# Swapping side chains on a minibinder for a gamma-glutamylcyclotransferase family protein

The starting design was an 84-residue helical minibinder aimed at a gamma-glutamylcyclotransferase family protein from Planctomycetota. All structures and binding effects here are computed estimates that only experiments could confirm.

Target sequence: MSDQRLFIYGTLKRNHPRSRMLDGQRYEGDGQTLSRYRMHDCGSYPGLVDVGASNGQPIEGEVWTVCSDCLQQLDEEEGVSVGLYERRAIEVFGWVDVQAYFYLRSVAELSDCGPCWIRSTAAETESK

Starting binder: SEEEEIEELEKNIKLFRRFIREVRQPSAIELRLAARWARKLRRMARRLNLSQRDRDLFEAAMEQYEEWAEENGGGGRRRRRRQQ

Modelled complex:
């Protein structure tokens, strides 16, 4: 597998609790999504959902390029095999071939937490 | 390689044109991000040895963007003429 671009919007971001999972990978810069998405507060971590063209808002995050081994580890960490998140294409201003982890559980009772996940400290870290 | 960069530009153009087509009343933030994106595309197009087909696609995308930006009060244009 070749390297993969990821949009990182939650606890994997620099200076966030799980940022070390991206050690050795290439930070490409800050990025913003097109307005198809909404981010919900899932407790100690956010969940991103696709709400359709122009029904959401730009979500702020980071664009990274990761190797296949890192990607495999991230898929495990994000619970892809058990349906917590799925990794699929995301639309980011100025970038192509970007994927992100989309939250698969219900968000009906979860608050919209705005465009930027700001809980950056490790003071209160819970497992995903 | 230059071939990979040209392919990258083609993908960017497709996504950019779809965004312009789908977002009919962009927010101020979207206007600014679209303008930044247009500038990136222009830089790529200047740097790369594009086929006539790709140059035509790029120019069509920029024309579409300029019309869209004009309609929505966003200035992709550097209108440096003095204005009141």
């Amino acid at each position: 597998m070749s390297d993969q671009r990821l949009f990182i919007y939650g606890t994997l971001k620099r200076n966030h609790p799980r940022s070390r999972m991206l050690d050795g990978q290439r930070y490409e810069g800050d990025g913003q999504t097109l307005s198809r998405y909404r981010m919900h507060d899932c407790g100690s971590y956010p969940g991103l959902v696709d709400v359709g063209a122009s029904n959401g808002q730009p979500i702020e995050g980071e664009v990274w390029t990761v190797c296949s081994d890192c990607l495999q580890q991230l898929d495990e960490e994000e619970g892809v095999s058990v349906g917590l998140y799925e990794r699929r294409a995301i639309e980011v201003f100025g970038w192509v071939d970007v994927q992100a982890y989309f939250y698969l559980r219900s968000v009906a009772e979860l608050s919209d937490c705005g465009p930027c996940w700001i809980r950056s400290t490790a003071a209160e870290t819970e497992s995903k | 390689s230059e071939e990979e960069e040209i392919e990258e530009l083609e993908k960017n153009i497709k996504l950019f044109r779809r965004f312009i087509r789908e977002v009919r009343q962009p927010s101020a933030i979207e206007l600014r991000l679209a303008a930044r994106w247009a500038r990136k595309l222009r830089r790529m197009a200047r740097r790369l040895n594009l086929s006539q087909r790709d140059r035509d696609l790029f120019e069509a995308a920029m024309e579409q963007y300029e019309e869209w930006a004009e309609e929505n009060g966003g200035g992709g244009r550097r209108r440096r003429r003095r204005q009141q």

Two binder helices lay against a mostly loop-built site. On helix 1, E8, K11 and R18 formed salt bridges with target R5, D97 and E91, and F19 rested on target L34 and F93. On helix 2, L33 and W37 also covered target F93, while E30, R36 and K40 hydrogen-bonded to target S35, Q32 and the G94 backbone.

## 1. W37Q

W37, on helix 2, lay against target F93 and G94. Grafting W37Q onto the starting design greatly loosened its predicted grip. The candidate had no reliable pose. Glutamine probably could not replace the broad, flat indole over this aromatic patch.

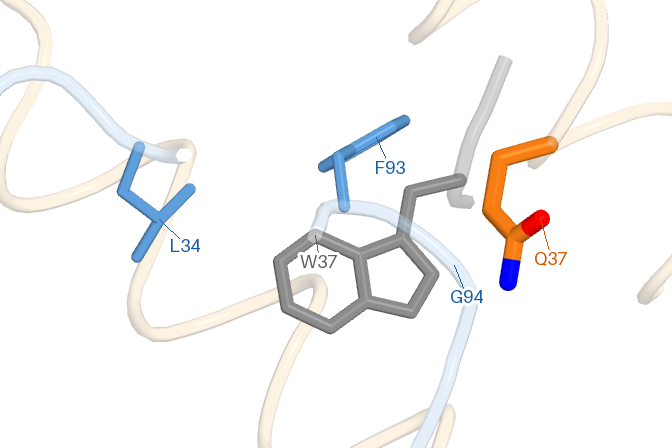
W37Q near target L34, F93 and G94, with the old side chain gray, the new one orange and target residues blue. In every panel, a dashed line is a polar contact in that particular model; the text counts only contacts that most of the models share.

## 2. E22M

E22, on helix 1, only grazed target A53 and S54. With E22M, computed affinity fell below the running best. Methionine found no lasting partner, and binder E8 lost its packing on target V96. A hydrophobic side chain apparently had little to bury here.

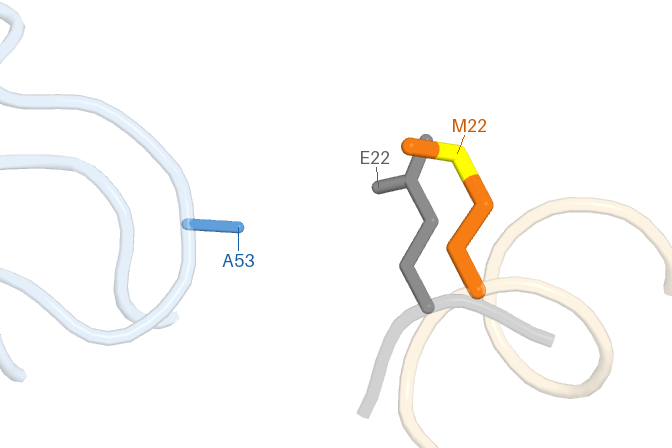
E22M near target A53.

## 3. F19L

F19, on helix 1, rested on target L34 and F93. The predicted change in binding for F19L was a large decrease. Leucine kept target F93 but lost L34, suggesting that spanning both takes the reach of an aromatic ring.

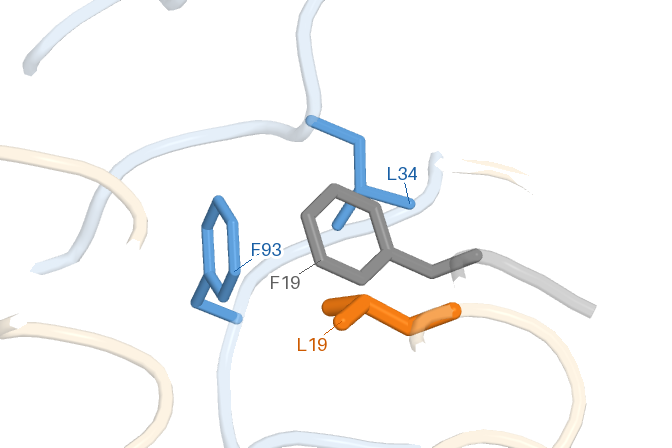
F19L beside target L34 and F93.

## 4. K40R

K40, on helix 2, hydrogen-bonded to the target G94 backbone. The K40R candidate was predicted to bind far less tightly than the running best. Arginine kept that bond and added packing on target G94 and W95, so the contacts did not explain the loss.

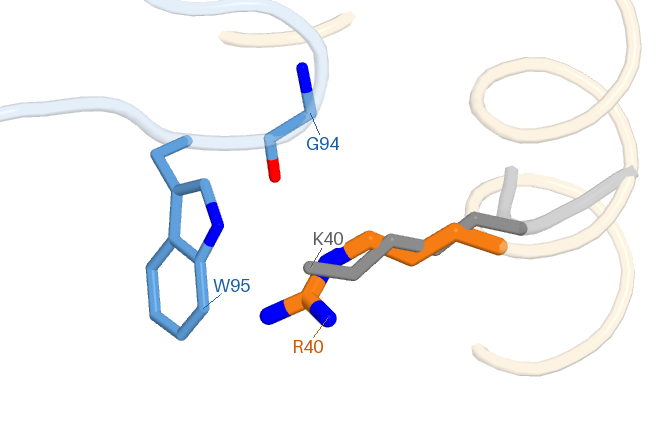
K40R beside target G94 and W95.

## 5. L15M+R18W

On helix 1, L15 leaned on target E91 and R18 formed a salt bridge with it. L15M+R18W badly underperformed the running best in the model. M15 stayed on target E91, while W18 settled on target L34. Losing the charge pair was a plausible cost, though the swaps were not separated.

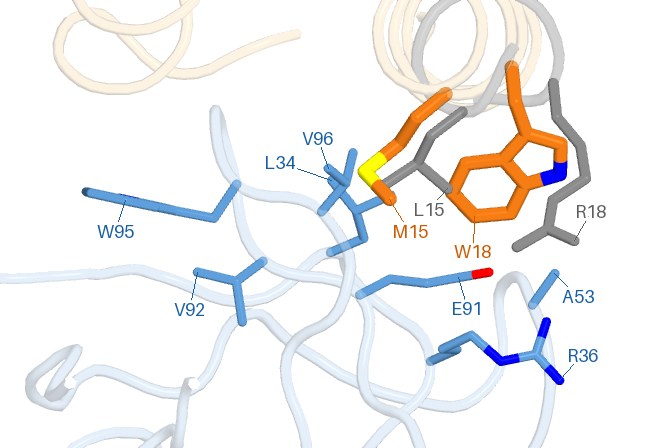
L15M+R18W among target residues including L34, E91 and V96.

## 6. N12R

N12, on helix 1, sat against target V96. N12R made the binder much less sticky in the prediction. No dependable pose emerged. A long, charged side chain may fit poorly against this nonpolar stretch of loop.

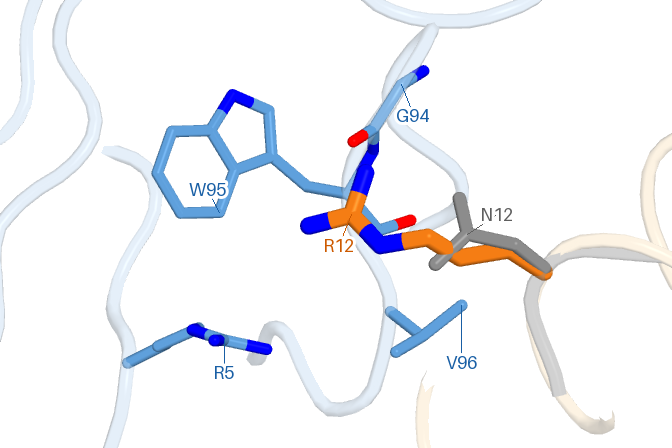
N12R laid onto the earlier design's pose, near target R5, G94, W95 and V96.

## 7. L15Y

L15 touched target E91 from helix 1. Putting L15Y into the running best loosened its modelled grip. Tyrosine packed on target V96 instead, perhaps because its ring was too bulky for the space leucine had occupied.

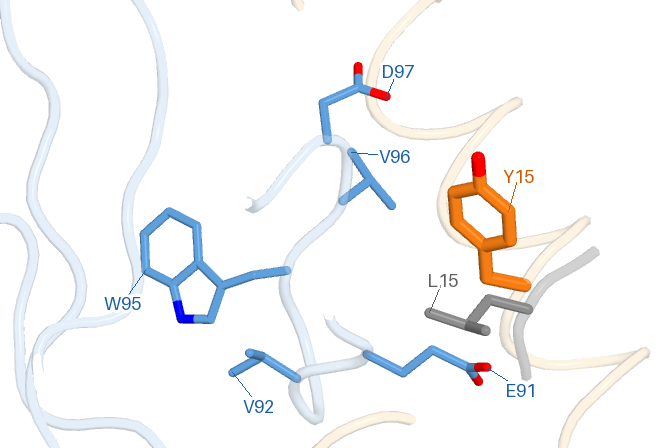
L15Y near target E91, W95 and V96.

## 8. E22L+E30Q

E22 skimmed target A53 and S54, and E30, on helix 2, hydrogen-bonded to target S35. Predicted affinity decreased with E22L+E30Q. L22 made no steady contact, and Q30 turned to bond with target Q32 and pack on F93. Binder R36 gained a bond to the target D30 backbone, while binder L33 lost target Q32. This rearrangement may have been costly, but so may the hydrophobic residue at position 22.

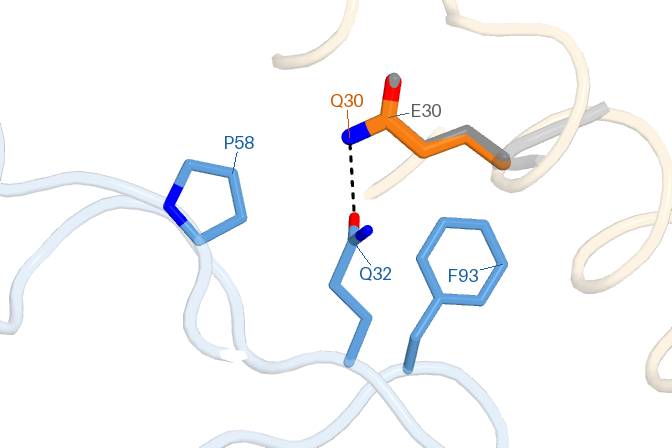
E30Q near target Q32, P58 and F93, with the old binder laid onto the new pose.

## 9. R53E

R53, on helix 3, had no steady contact with the target. Computed binding increased with R53E, and this candidate became the running best. Glutamate made no steady contact either, leaving the gain unexplained by the interface. The charge reversal may have acted through the binder's own fold.

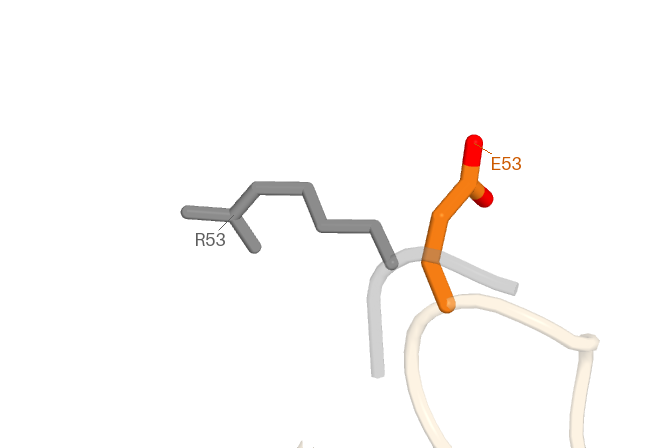
R53E, with no target residue close enough to be drawn.

## 10. N12L

N12 lay on target V96. The N12L candidate was expected to bind about as tightly as the running best, and was not kept. Leucine spread across target G94, W95 and V96 to no clear benefit. The position seemed to tolerate a medium-sized neutral side chain, polar or not.

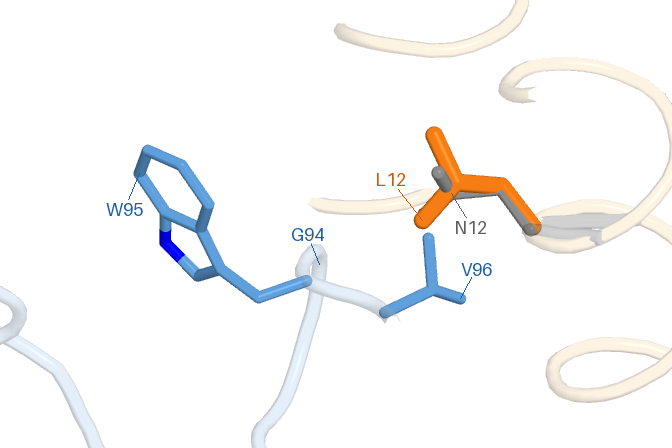
N12L beside target G94, W95 and V96.

## 11. L15M+R36A

L15 had started against target E91, and R36, on helix 2, hydrogen-bonded to target Q32. In the calculation, L15M+R36A underperformed the running best. M15 merely brushed target V92, W95 and V96, and A36 held no contact, although binder K40 gained packing on target G94. Looser packing or the missing hydrogen bond could have been responsible.

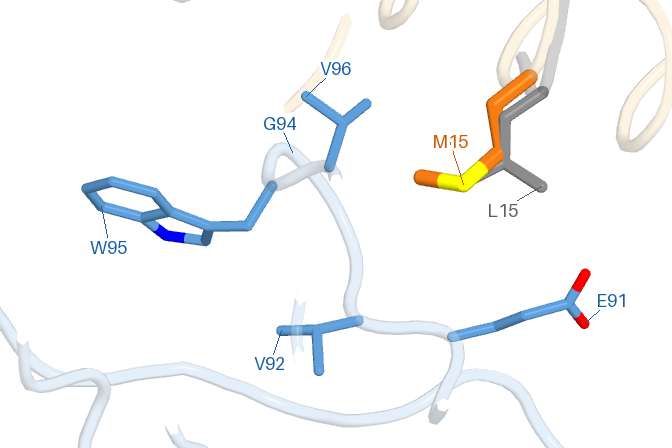
L15M near target E91, V92, W95 and V96.

## 12. E8P+R36V

E8, on helix 1, paired with target R5 and packed on V96, while R36 bonded to target Q32. E8P+R36V left the binder less sticky, as modelled. P8 only grazed target V96, and V36 had no steady partner. New contacts from binder N12 and K40 to target G94, and from binder W37 to target L34, apparently did not offset the lost polar links. Proline may also have disturbed the helix.

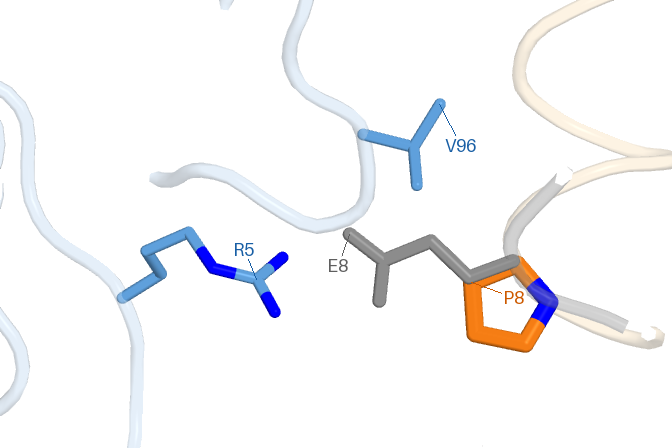
E8P near target R5 and V96.

## 13. F19Y+I29L

F19 covered target L34 and F93, while I29, on helix 2, scarcely reached target P58. Adding F19Y+I29L tightened the predicted grip, and both swaps were carried forward. Y19 kept both partners, L29 packed on target P58, and binder N12 gained a hydrogen bond to the target G94 backbone. Leucine's branching may suit the proline ring better, but this candidate could not divide the credit.

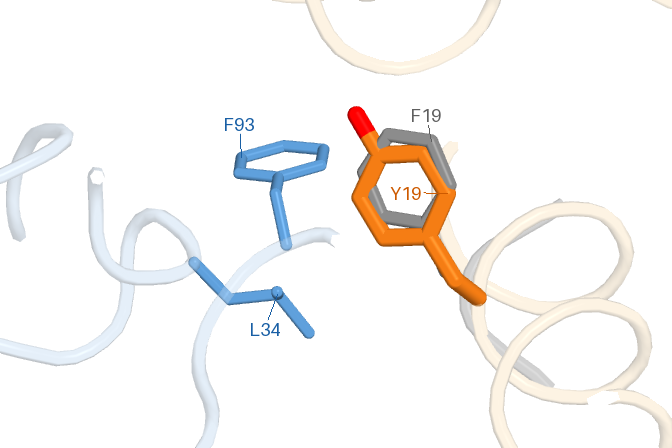
F19Y beside target L34 and F93.

## 14. K40R

In the new running best, K40 both bonded to the target G94 backbone and packed on that residue. Computed affinity dropped with K40R. Arginine again kept these contacts and added target W95. Its bulkier tip may sit less comfortably against the loop, though the contacts showed no defect.

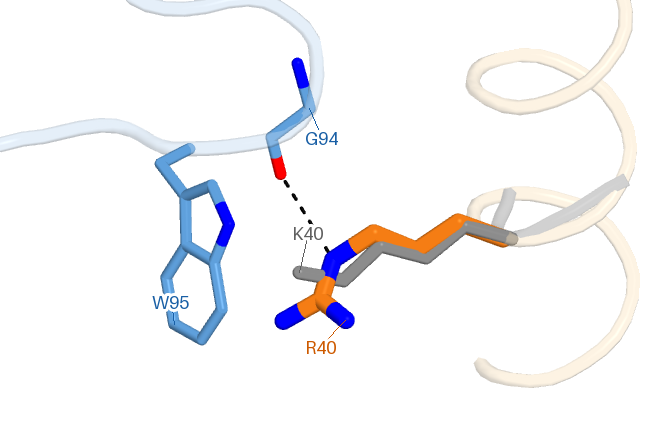
K40R next to target G94 and W95.

## 15. E71R

E71, on helix 3, had no lasting target partner. E71R brought essentially no change in predicted binding and was set aside. Arginine also stayed out of steady contact, so charge at this position probably mattered little.

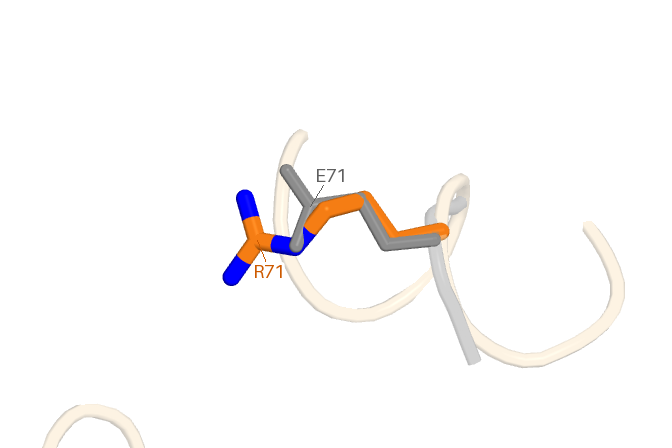
E71R, with no target residue near enough to be drawn.

## 16. E30I+L33Q

On helix 2, E30 bonded to target S35, and L33 packed on target Q32, P58 and F93. The E30I+L33Q candidate was predicted to bind much more weakly than the running best. The pose shifted: I30 lay on target Q32 and F93, and Q33 kept only F93. Binder I20 and A34 gained target F93, and binder L29 reached target D30. Meanwhile, binder E8 lost target R5, and both E8 and K11 left target V96. Exchanging the polar and nonpolar positions probably pulled helix 1 out of place.

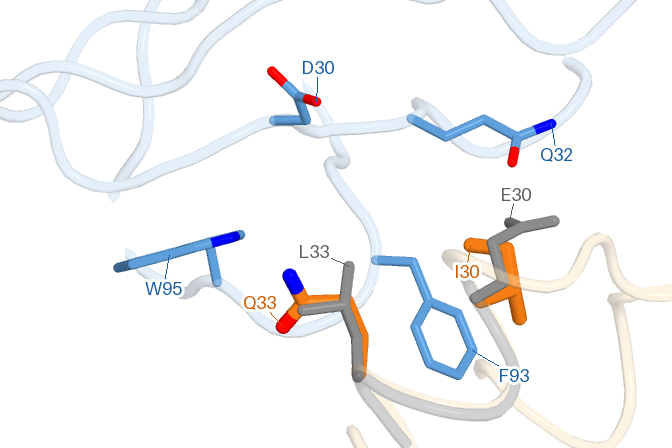
E30I+L33Q near target D30, Q32, F93 and W95, with the old binder laid onto the new pose.

## 17. L29G+K40R

L29 rested on target P58, and K40 held target G94. By computed binding, L29G+K40R fell far short of the running best. No convincing pose was found. K40R alone had cost less on this background, so glycine likely added damage by removing the proline contact or weakening helix 2.

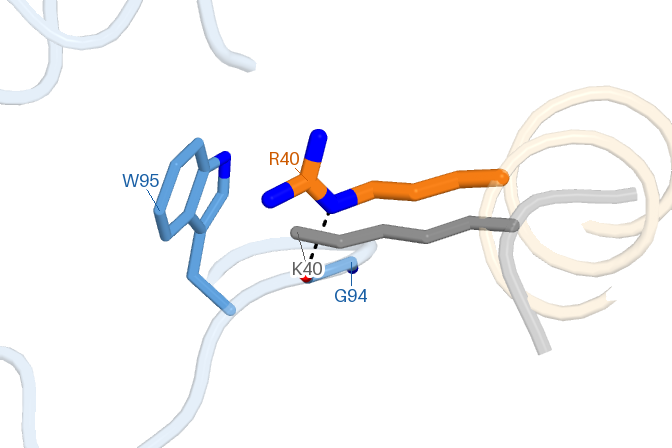
K40R, one of the paired swaps, with target G94 and W95.

## 18. Y19F+K40R

Y19 spanned target L34 and F93, and K40 engaged target G94. Y19F+K40R made the modelled binder far less sticky. F19 kept both partners, and R40 kept target G94 and added W95. The loss exceeded that of K40R alone, suggesting that the tyrosine hydroxyl helped, though no contact showed how.

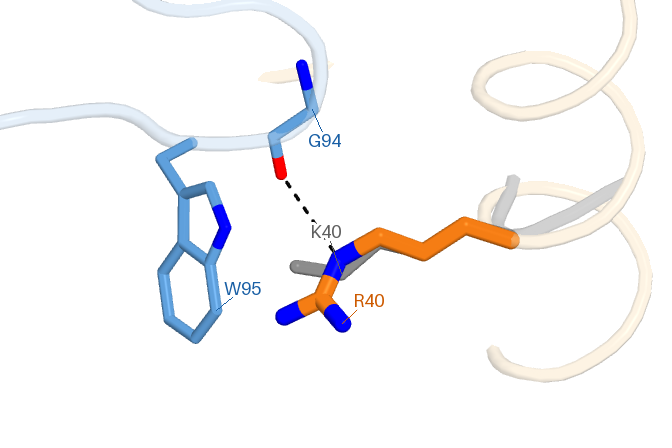
K40R, from this pair of swaps, beside target G94 and W95.

## The best design

Candidate 13, carrying F19Y+I29L+R53E, was the overall best. It was predicted to bind far better than the start, with a confidently modelled interface.

Final binder: SEEEEIEELEKNIKLFRRYIREVRQPSALELRLAARWARKLRRMARRLNLSQEDRDLFEAAMEQYEEWAEENGGGGRRRRRRQQ

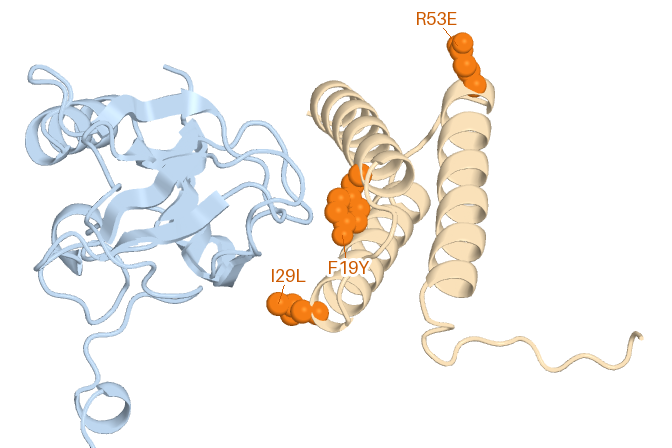
The final complex, with the target pale blue, the binder pale orange and the side chains that differ from the start as orange spheres.

## What the predictions favor

The predictions favored nonpolar cover around target F93, L34 and P58. On the binder, that meant tryptophan at 37, an aromatic ring at 19, preferably tyrosine, and leucines at 29 and 33, though those two were changed only in pairs. Target V96 was met by binder E8, K11 and a modest neutral residue at 12, and the G94 backbone suited lysine at 40.

Around this core, the best model kept salt bridges from binder E8, K11 and R18 to target R5, D97 and E91, and hydrogen bonds from binder E30 and R36 to target S35 and Q32. Candidates that removed such links fared worse, but always carried a second swap, and K11 was never varied. Away from the interface, glutamate was favored at binder position 53.

The predictions argued against shrinking binder positions 19 or 37, and against arginine at 12 or 40, tyrosine at 15 and methionine at 22. Extra contacts alone did not ensure stronger predicted binding.